# Variants of a minibinder against Pentraxin-4

The target was the pentraxin (PTX) domain of human Pentraxin-4.

Target sequence: VGPTLVFPNASTRNVVFLSPGFVTALRALSFCSWVRTASGRLGTLLSYATEDNDNKLVLHGRDSLLPGSIHFVIGDPAFRELPLQLLLDGQWHHICVIWTSTQGRYWLHVDRRLVATGSRFREGYEIPPGGSLVLGQEQDSVGGGFDSSEAFVGSMSGLAIWDRALVPGEVANLAIGKEFPTGAILTLANAALAGGFVQGANCTC

Starting binder sequence: GLSEEEEEEAEEIFEELKAVLADATEEDLDEIVDIMEQIADVAGSDLDLLFEVEEYMVKNRDKFPMSDDLFNEIIDELMEIEAAQQ

The two are predicted to dock like this:
């Protein structure tokens, strides 16, 4: 399952670089993790930058509008807004954000429940390989350009990424530790982790 | 695109689905799948109607007394129907 990652404050030093990032182009993506925010704001959970676009894949909490949203970006300026408020109560929540280029479908699951879905989001697009994949900070340049006002403050655990769209049964089983879906292309156990972060104890529950 | 006649048929079937979903239990699963298949038959290769079903269910989750397990199973079945229509 890998370590629990702790981002104790908004310092731009609190960042995790994941390597290898994406080694092939992605026609689909499932990003799942337990998350707990300490600040009542989400900040940036995930940021993926390439030389031609520093916002190729972003999960960032925006609170400029009430009630606020998760700004889900695939190749800026393309985005969708997802519900945020379920995550802001200071408790651990399991999330999966899922996208497929087939009909541009996307889904958000929170705590085993499907809470948002839609279509026509970047239909036919492929997320290119070879960029910088980062947790906790939003990138304004490949591997850099961090801004503490966009930082995630809190904890992440059990993070994994697939290059396919997980189905609801797989998400539910993952969330309760019953069965780990096959084919994860990145987990906290198998990725090289670099950067300034605080590593908490692995869950032994 | 759907003709006007197909759109009217789809609306009637969708209203039937909404009524069954409103108080569904595990006993209703086969009926729900049958109705979703009827929507798929009208839609043919136009998956937008099936996506509307998913979006309706998600938007209205709080109105349904059904269990989370049943809800997830209905969504799983709907996604299988979508895949078969490709």
């Amino acid at each position: 399952v890998g370590p629990t990652l702790v981002f104790p404050n908004a310092s731009t030093r609190n960042v995790v670089f994941l390597s290898p990032g994406f080694v092939t182009a992605l026609r689909a993506l499932s990003f799942c993790s337990w998350v707990r925010t300490a600040s009542g704001r989400l900040g940036t959970l995930l940021s993926y930058a390439t030389e031609d676009n520093d916002n190729k894949l972003v999960l960032h909490g925006r609170d400029s509008l009430l009630p606020g949203s998760i700004h889900f970006v695939i190749g800026d300026p393309a985005f969708r807004e997802l519900p945020l408020q379920l995550l802001l109560d200071g408790q651990w929540h399991h999330i999966c954000v899922i996208w497929t280029s087939t009909q541009g479908r996307y889904w958000l699951h929170v705590d085993r429940r499907l809470v948002a879905t839609g279509s026509r989001f970047r239909e036919g697009y492929e997320i290119p390989p070879g960029g910088s994949l980062v947790l906790g900070q939003e990138q304004d340049s490949v591997g850099g350009g961090f801004d503490s006002s966009e930082a995630f403050v809190g904890s992440m655990s059990g993070l994994a990424i697939w290059d396919r769209a997980l189905v609801p049964g797989e998400v539910a089983n993952l969330a309760i530790g019953k069965e780990f879906p096959t084919g994860a292309i990145l987990t906290l156990a198998n990725a090289a982790l670099a950067g300034g972060f605080v590593q908490g104890a692995n869950c032994t529950c | 695109g759907l003709s006007e006649e197909e759109e009217e048929e789809a609306e009637e079937i969708f209203e039937e689905l909404k009524a069954v979903l409103a108080d569904a239990t595990e006993e209703d699963l086969d009926e729900i799948v049958d109705i979703m298949e009827q929507i798929a038959d009208v839609a043919g290769s136009d998956l937008d109607l099936l996506f509307e079903v998913e979006e309706y269910m998600v938007k209205n989750r709080d109105k349904f007394p059904m269990s989370d397990d049943l809800f997830n199973e209905i969504i799983d079945e709907l996604m299988e129907i979508e895949a078969a229509q490709q």

All structures and binding effects here were model predictions, so experiments might show something different.

## 1. p.Leu47Asp

Placing aspartate at position 47, in the binder's third helix, gave a poorer predicted binder than the start. Leucine had rested against target Gln103, whereas aspartate hydrogen-bonded to it. The new bond apparently did not repay the loss of nonpolar contact, and the starting sequence remained the working design.

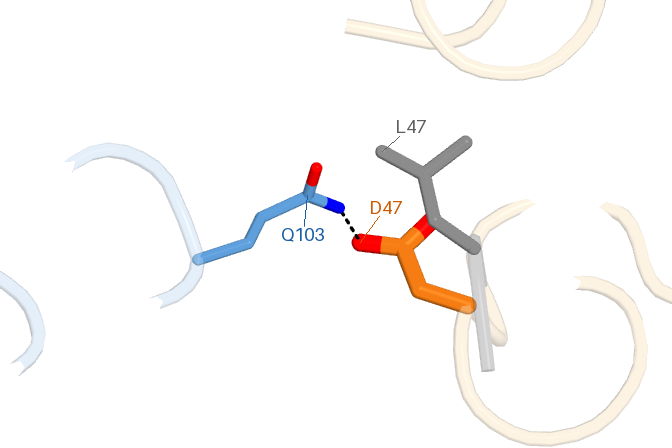
Binder mutation p.Leu47Asp beside target Gln103, with the old side chain gray, the new one orange and the target residue blue. Each close-up shows one of several predicted models, with close polar atoms joined by dashes; the discussion ignores those that don't recur across predictions.

## 2. p.Leu47Thr

Threonine at the same position also scored below the working design and was dropped. It both touched and hydrogen-bonded to target Gln103, but binder Glu82 lost its salt bridge to target Arg105. Together, these variants suggested that the site preferred a larger, nonpolar side chain.

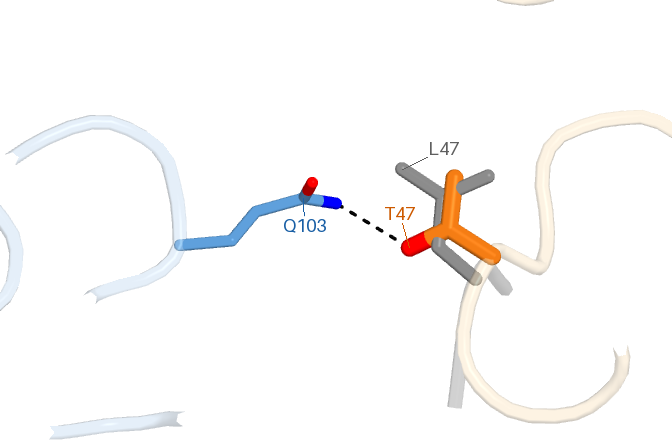
Binder mutation p.Leu47Thr beside target Gln103.

## 3. p.Glu54Leu

With leucine replacing Glu54 in helix 3, the variant was predicted to bind far more weakly. Glutamate had formed a salt bridge with target Arg105 and a hydrogen bond with target Trp107. Leucine could make neither and leaned on target Leu114 instead, while binder Asp48 lost its pairing with target Arg120. Nonpolar contact seemed a poor substitute here, so Glu54 stayed.

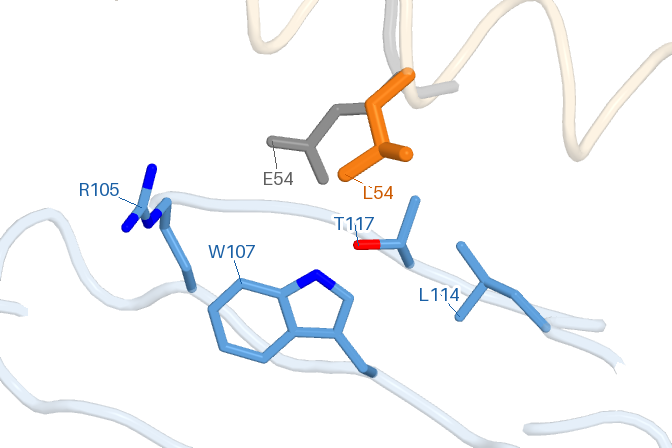
Binder mutation p.Glu54Leu among target Arg105, Trp107, Leu114 and Thr117.

## 4. p.Val58Ala

Trimming Val58 in helix 3 to alanine produced a better predicted binder, which became the working design. Valine had lain along the target strand from Leu114 to Thr117, while alanine reached only Leu114 and Val115. Binder Arg61 also came against target Arg113. The smaller side chain may have let the helix sit more comfortably on the strand.

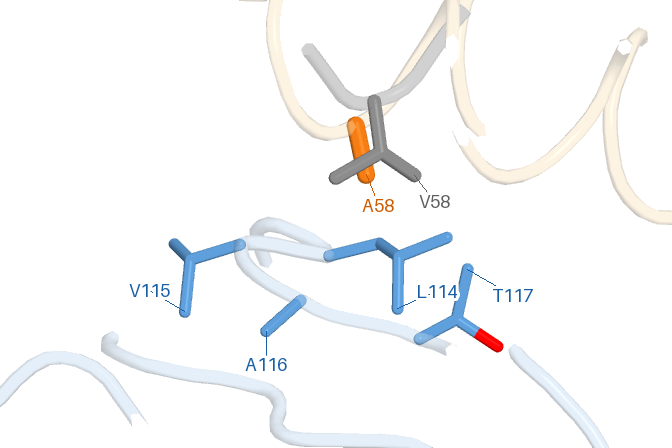
Binder mutation p.Val58Ala facing target Leu114, Val115, Ala116 and Thr117.

## 5. p.Asp62Gln

The variant with glutamine for Asp62, in helix 3, was expected to be a weaker binder and was set aside. Aspartate had formed a salt bridge with target Arg113, whereas neutral glutamine found no lasting partner. Losing that charge pair was the likely cost.

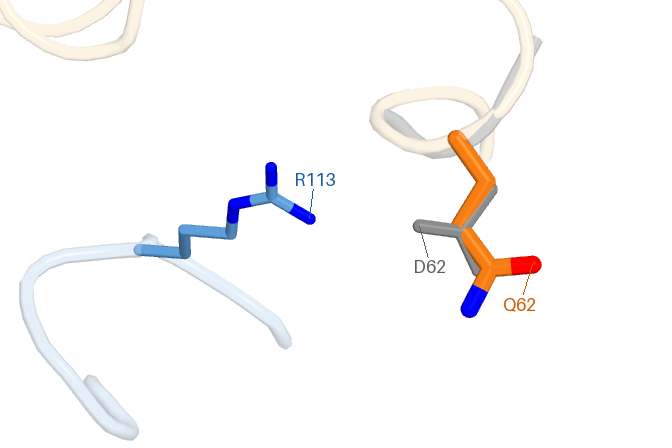
Binder mutation p.Asp62Gln near target Arg113.

## 6. p.Ala58Asn

Asparagine at binder position 58 scored far below the working design. Alanine had fitted against target Leu114 and Val115, but this variant could not be placed reliably on the target. A larger, polar group plausibly did not suit such close quarters, and alanine was retained.

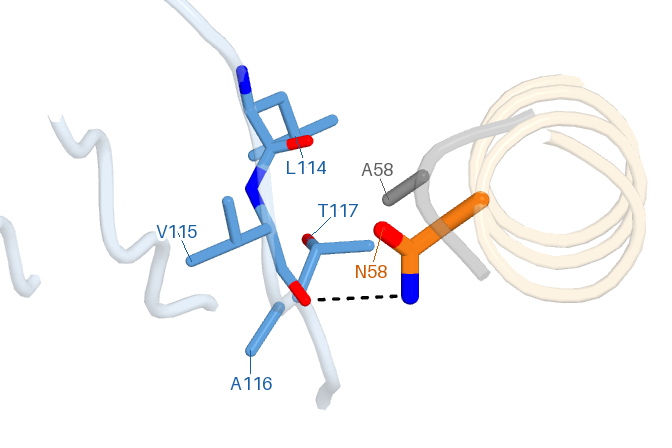
Binder mutation p.Ala58Asn with target Leu114, Val115, Ala116 and Thr117.

## 7. p.Arg61Ser

Exchanging Arg61 in helix 3 for serine gave a variant predicted to bind more tightly, and it was carried forward. Arginine had held its positive charge close to that of target Arg113. The serine residue instead made hydrogen bonds involving backbone atoms with target Arg113 and Leu114.

Binder Met66 and Phe71 also engaged target Arg113, although binder Asp62 and Glu82 lost their salt bridges. Relief of repulsion and a closer backbone fit probably outweighed those losses.

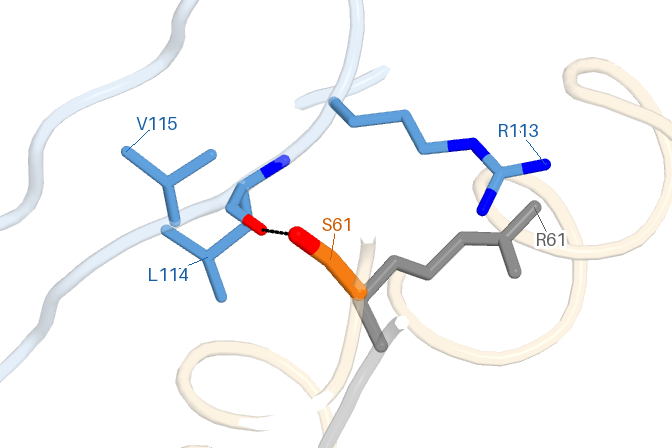
Binder mutation p.Arg61Ser alongside target Arg113, Leu114 and Val115.

## 8. p.Met57Ile

Isoleucine in place of Met57, in helix 3, scored about level with the working design and was not adopted. Methionine had only grazed target Leu114, and isoleucine made no persistent contact. Gains elsewhere, including a backbone hydrogen bond from binder Phe64 to target Arg113, brought no evident benefit.

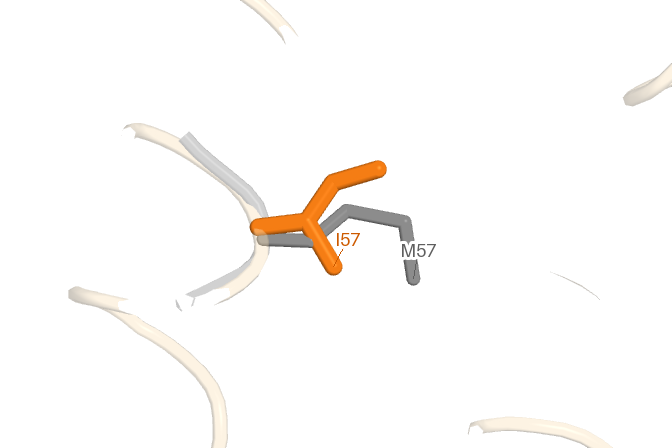
Binder mutation p.Met57Ile, with no target residue near enough to draw.

## 9. p.Leu49Pro

Predicted binding was essentially unchanged when proline replaced Leu49 in helix 3. Neither residue engaged the target steadily. Proline often disrupts helices, but may have been tolerated this near the beginning of one. The working design kept leucine.

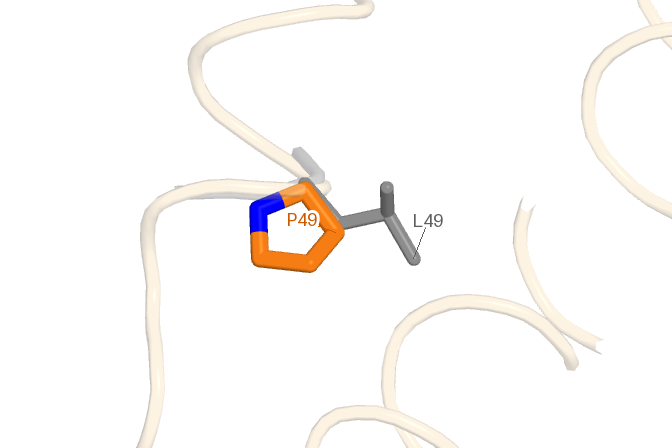
Binder mutation p.Leu49Pro, with no target residue within drawing range.

## 10. p.Phe71Tyr

Changing Phe71 in helix 4 to tyrosine yielded a comparable predicted binder, so phenylalanine stayed. Both rings lay against target Arg113 and Leu114, and tyrosine added a hydrogen bond to the latter's backbone. That bond may only have offset the cost of taking a hydroxyl out of water.

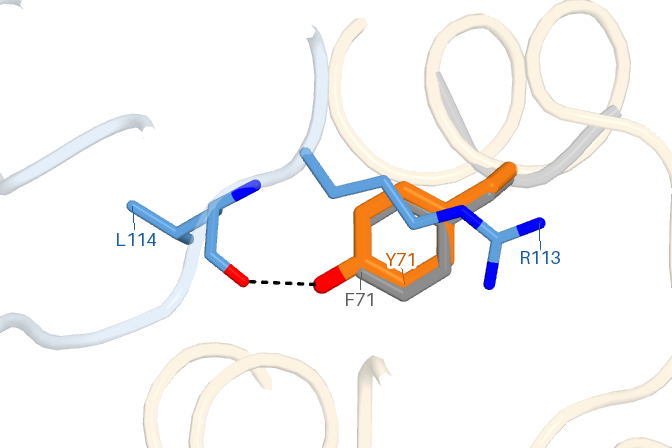
Binder mutation p.Phe71Tyr against target Arg113 and Leu114.

## 11. p.Phe51Tyr

Tyrosine for Phe51, in helix 3, made a far poorer predicted binder and was rejected. Phenylalanine had nestled among target Gln103, Arg105 and Ser119, whereas the variant had no dependable binding arrangement. The site may have lacked room for a hydroxyl, though no trustworthy new contacts were available to show this.

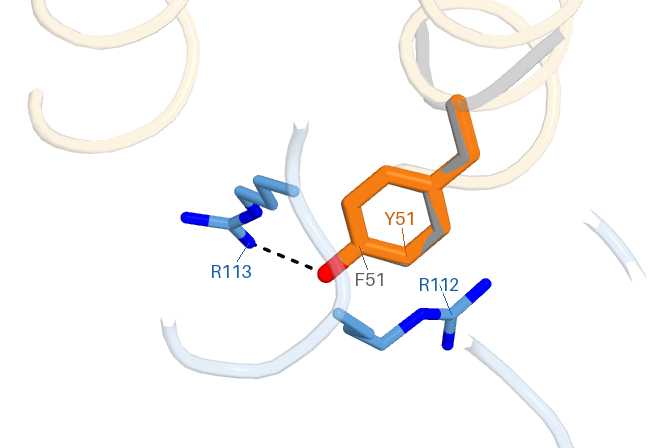
Binder mutation p.Phe51Tyr near target Arg112 and Arg113, with the old binder laid onto the new pose.

## 12. p.Asp62Gln

Tried again with binder Ser61 present, glutamine at position 62 scored slightly above the working design and was kept. Asp62 no longer paired with target Arg113, so there was no salt bridge to lose, and glutamine reached target Leu86. The effect of this mutation thus appeared to depend on its neighbor.

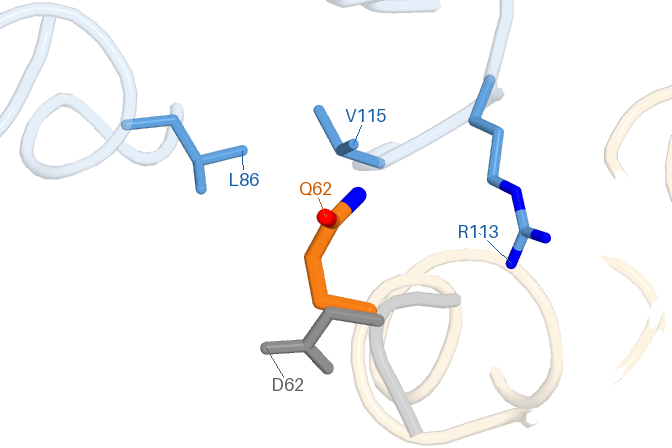
Binder mutation p.Asp62Gln with target Leu86, Arg113 and Val115.

## 13. p.Ala58Lys

With lysine at position 58, the design was expected to be a much weaker binder. Alanine had sat against target Leu114, Val115 and Ala116, but the lysine variant's placement was uncertain. As with valine and asparagine, the result pointed to limited space, and alanine remained.

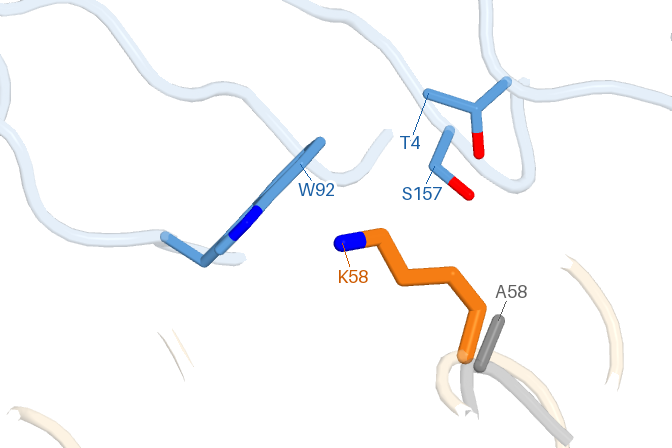
Binder mutation p.Ala58Lys near target Thr4, Trp92 and Ser157, with the old binder superimposed on the new pose.

## 14. p.Ser45Asp

Aspartate at Ser45, in a binder loop, left predicted binding about where it was. Neither side chain held on to the target. Elsewhere, binder Glu82 regained its salt bridge to target Arg105 while binder Asp69 lost its own to target Arg112. The mutation was not carried forward.

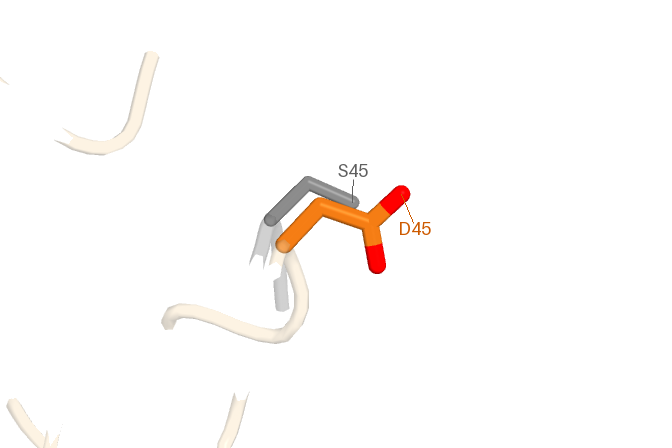
Binder mutation p.Ser45Asp, with no target residue close enough to show.

## 15. p.Ile75Leu

The variant with leucine for Ile75, in helix 4, was predicted to bind more tightly and became the working design. Both isomers touched target Leu114 and Pro168. However, binder Asn72 now met target Ala172, binder Asp76 hydrogen-bonded to the backbone of target Gly169, and binder Phe64 made a backbone hydrogen bond to target Arg113. Moving the side chain's branch outward may have helped the helix settle.

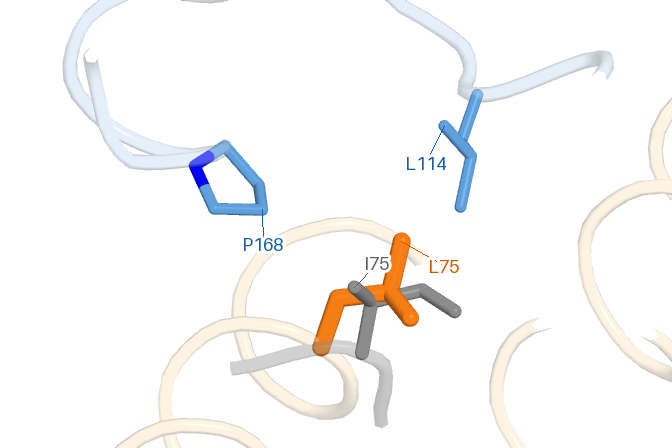
Binder mutation p.Ile75Leu beside target Leu114 and Pro168.

## 16. p.Leu75Val

Shortening binder Leu75 to valine gave a poorer predicted binder. Valine still touched target Pro168 but no longer reached Leu114, and binder Asn72 lost contact with target Ala172. The position seemed to need enough length to span the nonpolar patch, so leucine stayed.

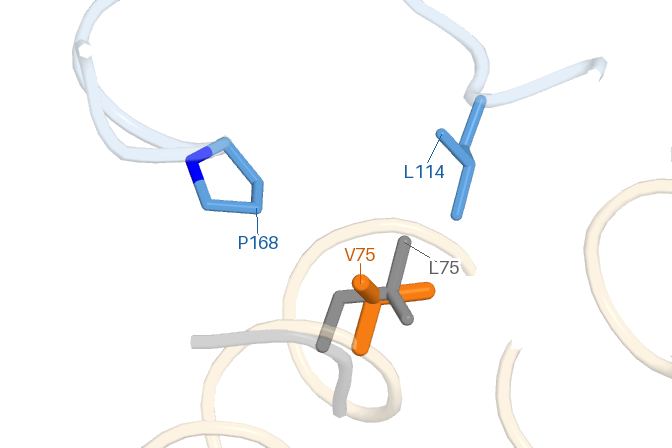
Binder mutation p.Leu75Val beside target Leu114 and Pro168.

## 17. p.Phe71Tyr

Retested on the updated working design, tyrosine at binder position 71 again scored about the same and was not kept. It preserved the ring's contacts with target Arg113 and Leu114, and its extra hydrogen bond to the Leu114 backbone once more brought no clear advantage.

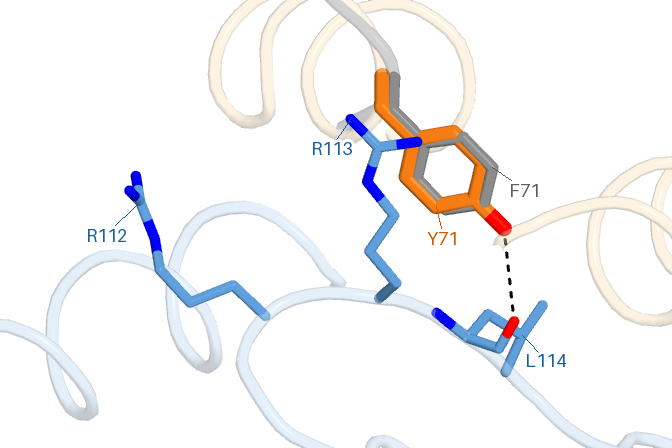
Binder mutation p.Phe71Tyr with target Arg112, Arg113 and Leu114.

## The final design and what the target wanted

The best design carried p.Val58Ala + p.Arg61Ser + p.Asp62Gln + p.Ile75Leu. It scored far above the start, and its interface was predicted with confidence.

Final binder sequence: GLSEEEEEEAEEIFEELKAVLADATEEDLDEIVDIMEQIADVAGSDLDLLFEVEEYMAKNSQKFPMSDDLFNEILDELMEIEAAQQ

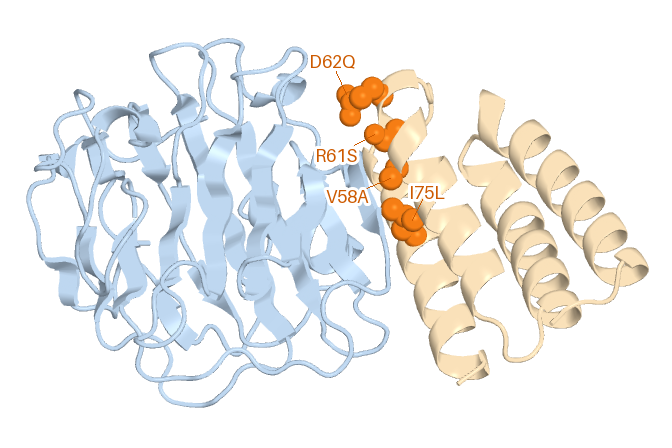
The whole final complex, with the target pale blue, the binder pale orange and side chains that differ from the start as orange spheres.

The predictions favored an interface carried mainly by binder helices 3 and 4. Facing the target strand from Arg113 to Ala116, they preferred small residues: alanine at 58 and serine at 61. Nonpolar side chains did best at 47, 51 and 75, with Phe51 against target Gln103 and Arg105, and Leu75 spanning target Leu114 and Pro168. Position 71 accepted either ring tested. Glutamine at 62 helped only slightly, once serine occupied 61, and had no steady contact in the final complex.

Acidic binder residues complemented the target's arginines: Glu54 paired with Arg105, Asp48 with Arg120, Asp68 with Arg112 and Arg113, and Asp69 with Arg112. The predictions argued most strongly against leucine at 54, tyrosine at 51, and larger polar or charged residues at 58. They also disfavored arginine at 61 beside target Arg113, short polar residues at 47, and a shortened side chain at 75.